# Designing a nanobody against an archaeal PIN domain protein

The target is a PIN domain-containing protein from Archaea.

Target sequence: MSVIGLDTCSIIDIFRGDKSIKKFLINNNEVLSATILSYLELQFGINPDDKDHKEEQKYYDNFFSEILHFRLTDKACKKTSEIHWKLRKKGRKIDQFDCTIAGIFLSNGVNKILTRNTKHFERIDKIRVIRY

Starting nanobody, numbered sequentially along the chain: QVQLVESGGGLVQPGGSLRLSCAASGFTLSDYQMSWVRQAPGEGFEWVSSILFFGMILDGDSAKGRFTTSRDDAKNTLYLQMSNLQPEDTGVYYCATDRGFLSRGQFDSWGQGTQVTVSS

Predicted starting complex, target first:
């Protein structure tokens, strides 16, 4: 059974019940995975002093406890650096968060990323970008 | 016309069990993520659990170890099996579609709720 990586936008689309990602996931049996960086990105939307955000925080915590997700390890950092310098050699760059997400996935043997934003990852060698 | 109808609430003693049902009409329940939320008197809404459209179940603090969420696609019905109920579980229990407490949009549907009362 293969593993597919979610970026932050695809995770948000899952939460919102986006029709396109629903159709993709209903028709596919791949194991979903995420990275700690997507958890961090969701945290930027949480105001700990806002009572309404408390229930949202619990939802995010439970989602990440149930989904396979990867941490930012030394190996992931080195893979991220490799991606960054390969792109730079080609005269290209991508957002640091996206580069790190890809580095984490590749360091864990995940080469498929499900995303709405294919341009974020399409220039990365060894990444198969799956659009929904 | 989208409609959600909760049932199965009632009066139960501490430690007891109840099974709540949420019958959906006007749409296919399994096409949406569904959530259980509850509201105690004078309090805000508390997220209880969700089942994502691809079947993953997410449990809030109140549900872990005590409540089980499931759905029956043939009956187009969502369930919440509650066990070891305590007085703090008293409240009105609602089911909601994808757009329940996290919704920012077009399909924000809630049922009318079913009362659960836990007292001796």
């Amino acid at each position: 059974m293969s593993v597919i990586g979610l970026d932050t936008c695809s995770i948000i689309d899952i939460f919102r019940g986006d029709k396109s990602i629903k159709k993709f996931l209903i028709n596919n049996n791949e194991v979903l995975s995420a990275t700690i960086l997507s958890y961090l990105e969701l945290q930027f939307g949480i105001n700990p002093d806002d009572k309404d955000h408390k229930e949202e925080q619990k939802y995010y915590d439970n989602f990440f406890s149930e989904i396979l997700h990867f941490r930012l390890t030394d190996k992931a950092c080195k893979k991220t650096s490799e991606i960054h310098w390969k792109l730079r050699k080609k005269g290209r760059k991508i957002d640091q968060f996206d580069c790190t997400i890809a580095g984490i996935f590749l360091s864990n043997g995940v080469n498929k990323i499900l995303t709405r934003n294919t341009k974020h990852f399409e220039r990365i060698d060894k990444i198969r970008v799956i659009r929904y | 016309q989208v409609q959600l109808v909760e049932s199965g609430g009632g009066l139960v003693q501490p430690g007891g069990s109840l099974r709540l049902s949420c019958a959906a009409s006007g749409f296919t329940l399994s096409d949406y993520q569904m959530s259980w939320v509850r509201q105690a008197p004078g309090e805000g809404f508390e997220w209880v659990s969700s089942i994502l459209f691809f079947g993953m179940i997410l449990d809030g603090d109140s549900a872990k170890g005590r409540f089980t969420t499931s759905r029956d696609d043939a009956k187009n019905t969502l369930y919440l099996q509650m066990s070891n109920l305590q007085p703090e579980d008293t409240g009105v229990y609602y089911c909601a579609t994808d757009r329940g407490f996290l919704s920012r949009g077009q399909f924000d549907s809630w049922g009318q709720g079913t009362q659960v009362t836990v007292s001796s």

All structures and outcomes here are a model's predictions, untested by experiment.

## CDR2 and CDR1

Q: What happens with valine in place of the nanobody's Leu58 and serine in place of Asp59, both in CDR2?

A: The variant comes out behind in the prediction, with no reliable pose. Leu58 lies against target Tyr59, Asn62, Phe63 and Glu66, while Asp59's backbone hydrogen-bonds to Asn62. Valine may be too short to cover that patch.

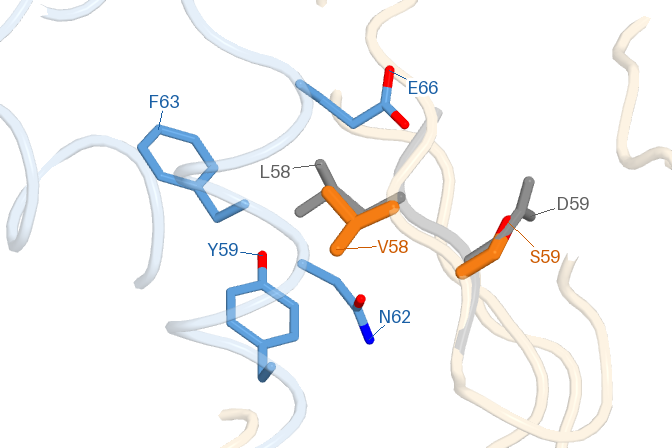
Valine for Leu58 and serine for Asp59 near target Tyr59, Asn62, Phe63 and Glu66, with old side chains gray, new ones orange and target residues blue. Dashes in these pictures mark polar contacts in a single prediction; a bond that most other predictions lack is treated as absent in the text.

Q: What about valine in place of Leu58 with tyrosine in place of CDR1's Gln33?

A: The calculation strongly disfavors this pair and cannot place it convincingly. Gln33 hydrogen-bonds to target Tyr59 and the backbone of Phe15, where a bulky ring might not fit, though valine could share the blame.

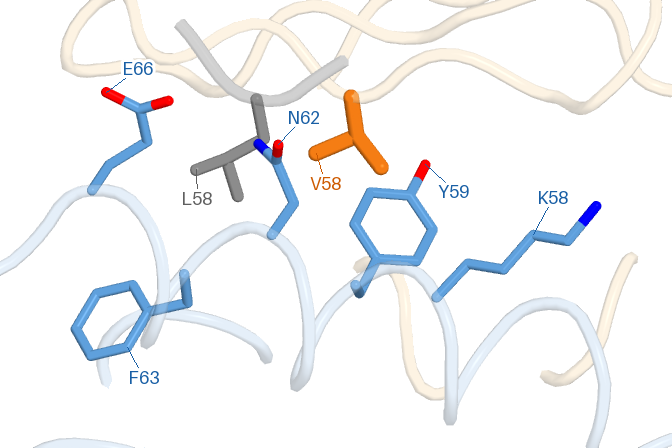
Valine for Leu58 beside target Lys58, Tyr59, Asn62, Phe63 and Glu66.

Q: How do arginine in place of Asp31 and asparagine in place of Phe54 fare?

A: This is a far poorer predicted binder, with an uncertain pose. Phe54 covers the target's hydrophobic Ile14, Leu25 and Leu32, an unlikely home for asparagine. Asp31's backbone bonds to target Lys22, whose positive charge could repel arginine.

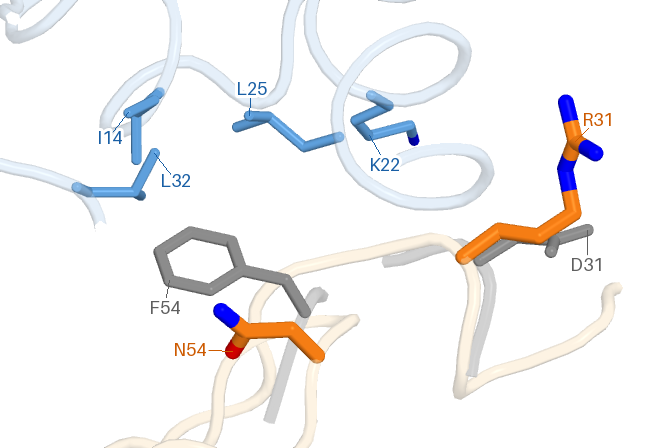
Asparagine for Phe54 and arginine for Asp31, overlaid on the earlier pose, with target Ile14, Lys22, Leu25 and Leu32.

## Around the target's Phe15, Lys22 and Tyr59

Q: What comes of serine in place of Asp31, asparagine in place of Gln33 and glutamate in place of CDR3's Asp98?

A: The modelled interface improves, and this design becomes the template for subsequent rounds. Ser31 keeps the backbone bond to target Lys22. Asn33 gives up target Tyr59 but bonds to the backbones of both Ile14 and Phe15. Asp98 only grazed target Phe15, whereas the longer glutamate forms a salt bridge with Lys22. Nearby, Met56 gains target Glu66 and Ile67, and Phe54 loses Leu25. No single substitution can claim the credit.

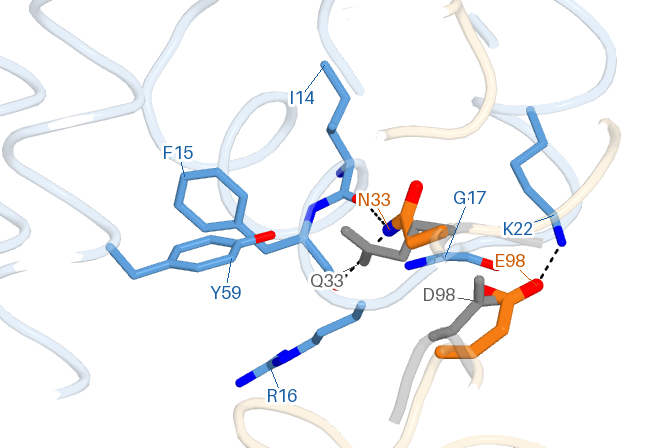
Asparagine for Gln33 and glutamate for Asp98 with target Ile14, Phe15, Lys22 and Tyr59.

Q: What if we put glutamine in place of Leu58, proline in place of Asp59 and proline in place of Glu98?

A: The variant falls far behind in the prediction and has no dependable pose. Glutamine makes a hydrophobic contact polar, Pro59 may disrupt the backbone bond to target Asn62, and Pro98 cannot form a salt bridge.

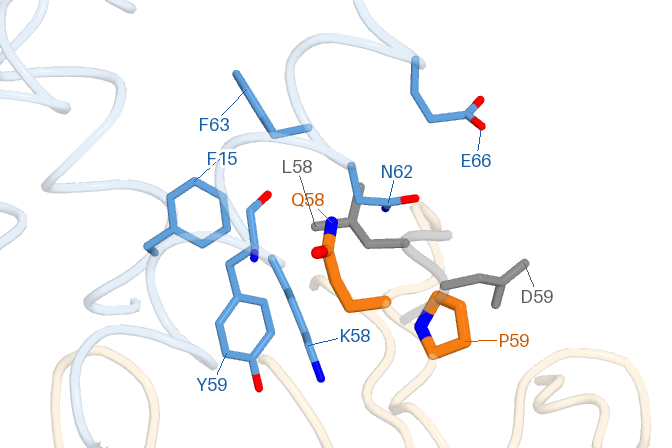
Glutamine for Leu58 and proline for Asp59 near target Tyr59, Asn62, Phe63 and Glu66.

Q: And phenylalanine in place of Tyr32, with proline in place of CDR3's Phe101?

A: The calculation favors this pair, making it the new template. Either ring at 32 just brushes target Lys22. Phe101 rested only on target Glu55 in the previous template, while proline also reaches Tyr59. Its compact ring may fit better and stiffen the loop.

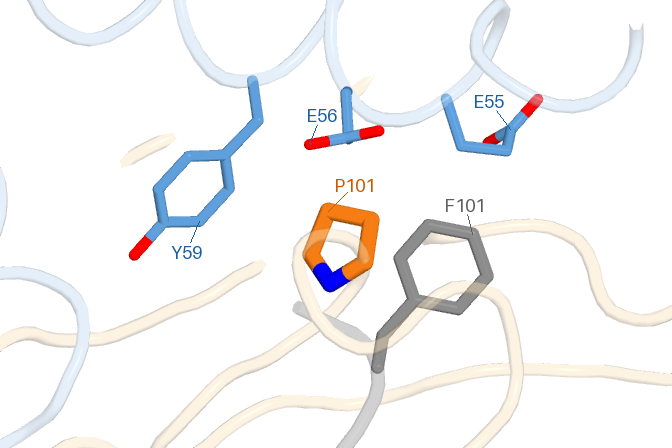
Proline for Phe101 beside target Glu55, Glu56 and Tyr59.

## Positions 31 and 53 and their partners

Q: What follows from aspartate in place of Ser31, asparagine in place of Phe53 and valine in place of Ile57?

A: The modelled interface deteriorates sharply, leaving no trustworthy pose. Ser31 binds through its backbone and Ile57 scarcely meets target Glu66. Phe53, however, nestles against target Ile14, Lys22 and Leu25, so losing its ring is the likeliest cause.

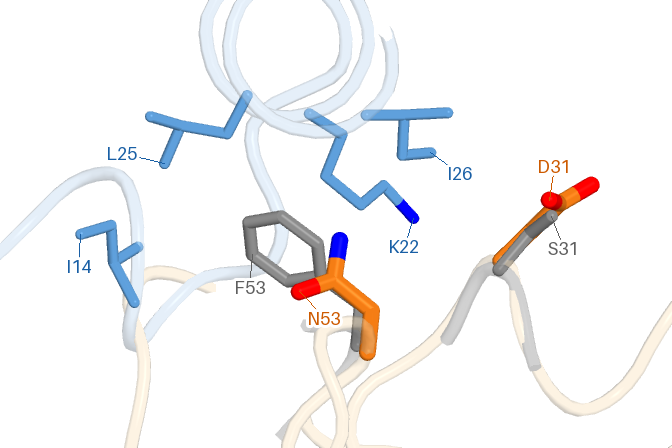
Asparagine for Phe53 and aspartate for Ser31, overlaid on the earlier pose, with target Ile14, Lys22, Leu25 and Ile26.

Q: How does asparagine in place of Phe53 do alongside glycine in place of CDR3's Leu102?

A: It is a poorer predicted binder, and it docks differently. Asn53 leaves Phe53's patch and only skims target Glu66. Leu102 had covered target Phe15, Glu56, Tyr59 and Tyr60, but Gly102 lies loosely by Leu32, Glu66 and Ile67. Removing two hydrophobic side chains may unseat the original pose.

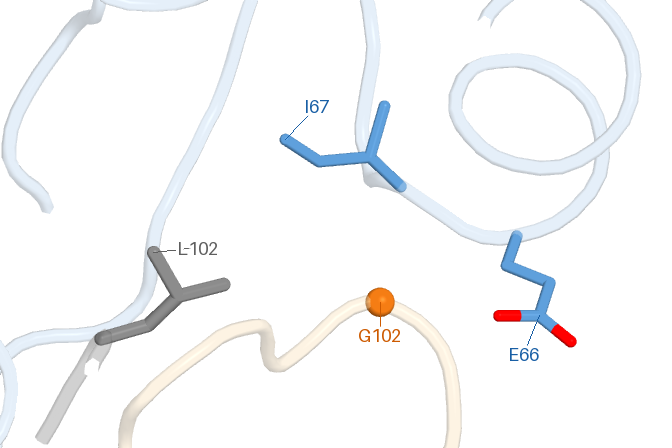
Glycine for Leu102 near target Glu66 and Ile67, with the old binder overlaid on the new pose.

Q: What about just aspartate in place of Ser31 and valine in place of Ile57?

A: The prediction is essentially level, so the template stays. The backbone bond to target Lys22 survives, and Val57 remains peripheral. Among other shifts, Glu98 trades its salt bridge for a hydrogen bond to target Tyr59. This points to Asn53 as the problem when it accompanied these two substitutions.

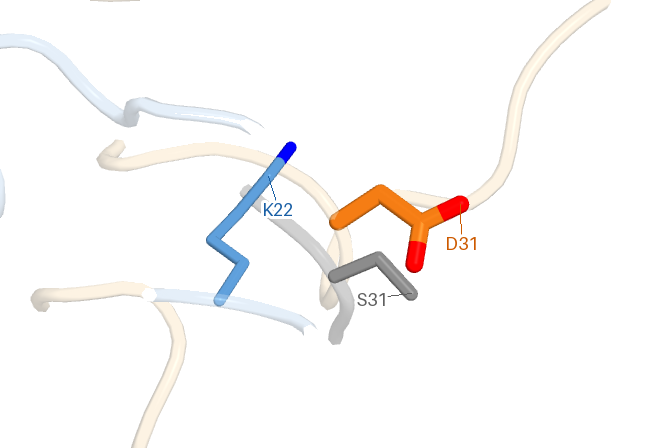
Aspartate for Ser31 beside target Lys22.

## Across the three loops

Q: What results from glycine in place of Ser31, serine in place of Asn33 and asparagine in place of CDR3's Arg104?

A: The trio is heavily disfavored by the calculation, and its pose is unresolved. Ser33 may not reach the backbones of target Ile14 and Phe15. Arg104 hydrogen-bonds to target His53 and pairs with Glu56, a salt bridge that neutral asparagine cannot make.

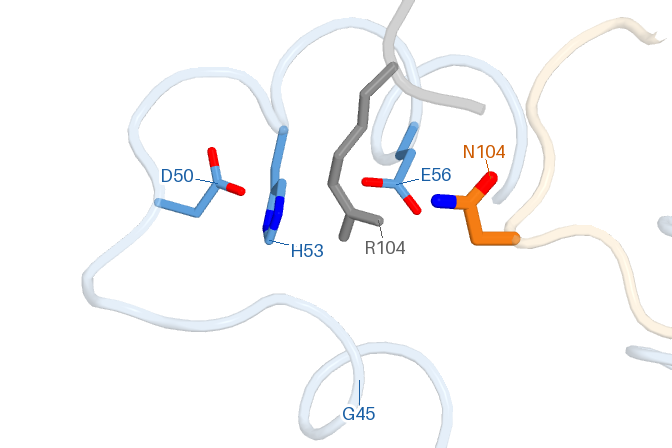
Asparagine for Arg104, overlaid on the earlier pose, with target Gly45, Asp50, His53 and Glu56.

Q: Suppose we try glutamine in place of Ser31, phenylalanine in place of Met56 and glutamine in place of Asp59?

A: The result is a much poorer predicted binder. Both backbone bonds persist, Gln31 adds target Ile26, and Phe56 meets the same Phe63, Glu66 and Ile67 as methionine. Elsewhere, Leu58 loses target Glu66, and Leu102 loses Phe15 and Tyr60. These changes do not readily explain so large a drop.

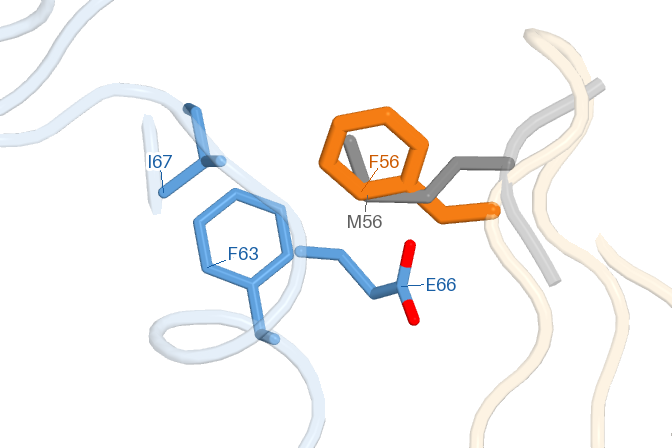
Phenylalanine for Met56 against target Phe63, Glu66 and Ile67.

Q: What do aspartate in place of Ser31 and asparagine in place of Phe53 do as a pair?

A: They come out far behind in the prediction, without a credible pose. Since Asp31 was tolerated alongside Val57, the probable cause is losing Phe53's packing against target Ile14, Lys22 and Leu25.

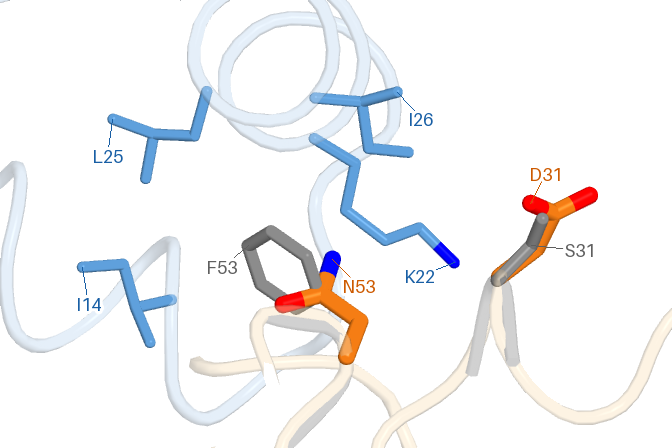
Asparagine for Phe53 and aspartate for Ser31, superposed on the earlier pose, near target Ile14, Lys22 and Leu25.

Q: How about tryptophan in place of Glu98 and serine in place of Arg104?

A: The modelled interface deteriorates greatly. Both salt bridges vanish, with Trp98 merely grazing target Phe15 and Ser104 hardly reaching Glu56. Leu102 also slips off target Phe15 and Tyr60. Glu98's bridge was lost earlier at no apparent cost, so Arg104's loss or tryptophan's bulk may matter more.

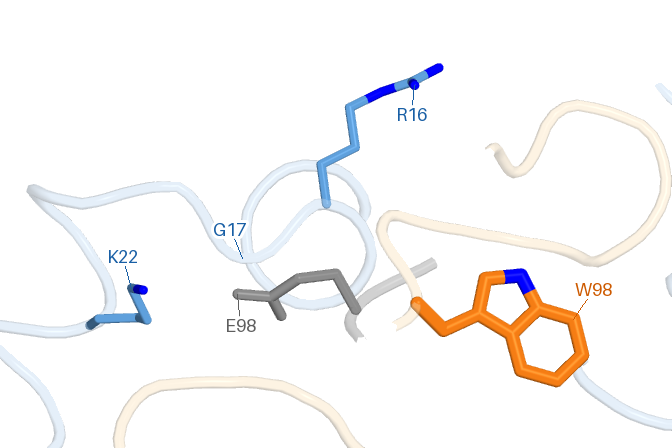
Tryptophan for Glu98 near target Arg16, Gly17 and Lys22.

## The Ile14 patch and CDR3

Q: What is the effect of tyrosine in place of Phe53 and serine in place of Asp59?

A: The calculation disfavors the pair. Ser59 keeps the backbone bond to target Asn62. Tyr53 holds target Lys22 and Leu25 but loses Ile14, although Phe54 regains Leu25. The added hydroxyl may sit awkwardly in this hydrophobic patch.

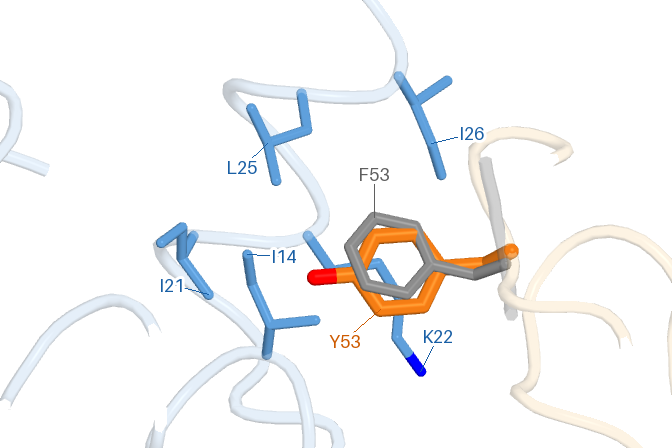
Tyrosine for Phe53 among target Ile14, Ile21, Lys22, Leu25 and Ile26.

Q: And threonine in place of Phe32 with glutamate in place of Phe53?

A: This variant lands far behind in the prediction, with no settled pose. Phe32 has little contact with the target, though it may support its own loop. Glu53 would put a charge beside target Ile14 and Leu25, a cost that nearby Lys22 may not offset.

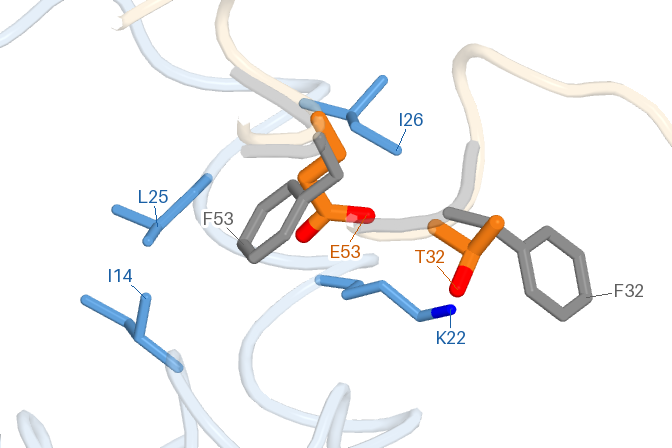
Glutamate for Phe53 and threonine for Phe32, overlaid on the earlier pose, with target Ile14, Lys22, Leu25 and Ile26.

Q: What happens with aspartate in place of Glu98 and glycine in place of Leu102?

A: This is a better predicted binder and becomes the template. Asp98 gives up the salt bridge to target Lys22, and Gly102 trades leucine's broad packing for a light touch on Glu56. However, Gly100 gains a backbone-to-backbone hydrogen bond with target Phe15, and Pro101 moves off Glu55 onto Glu56 and Tyr60. Smaller side chains may let CDR3 settle closer, even as Trp47 loses target Asn62 and Leu58 loses Glu66.

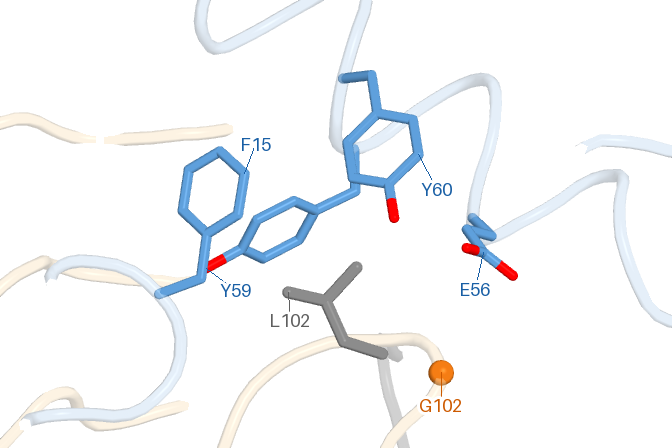
Glycine for Leu102 with target Phe15, Glu56, Tyr59 and Tyr60.

## What this target wants

That design is the best overall, far ahead of the start in the prediction and with a confidently modelled interface. It differs from the start by Ser31, Phe32, Asn33, Pro101 and Gly102.

Final sequence: QVQLVESGGGLVQPGGSLRLSCAASGFTLSSFNMSWVRQAPGEGFEWVSSILFFGMILDGDSAKGRFTTSRDDAKNTLYLQMSNLQPEDTGVYYCATDRGPGSRGQFDSWGQGTQVTVSS

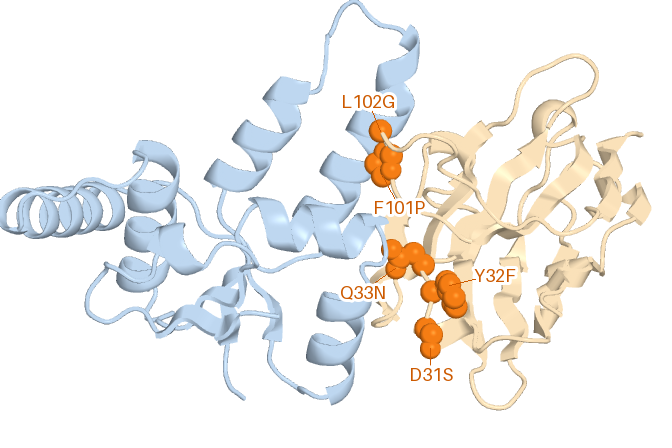
The final complex, with the target pale blue, the binder pale orange and side chains that differ from the start as orange spheres.

The predictions favor a hydrophobic CDR2. Phe53 and Phe54 cover the target's Ile14, Leu25 and Leu32, while Leu52, Met56 and Leu58 gather around its Phe63. In the framework, Trp47 packs against target Lys58 and Tyr59, and Asp61 forms a salt bridge with Lys58.

They also favor hydrogen bonds involving the backbone: Asn33 to target Ile14 and Phe15, Gly100 to Phe15, position 31 to Lys22 and position 59 to Asn62. CDR3 does best with compact residues, including Pro101 against target Glu56, Tyr59 and Tyr60, and the salt bridge from position 98 appears dispensable.

The clearest thing to avoid is a polar or charged residue at 53. Variants that replace Phe54, Met56, Leu58, Asp59 or Arg104 also fall behind in the prediction, though always with other substitutions present, so those warnings are less certain.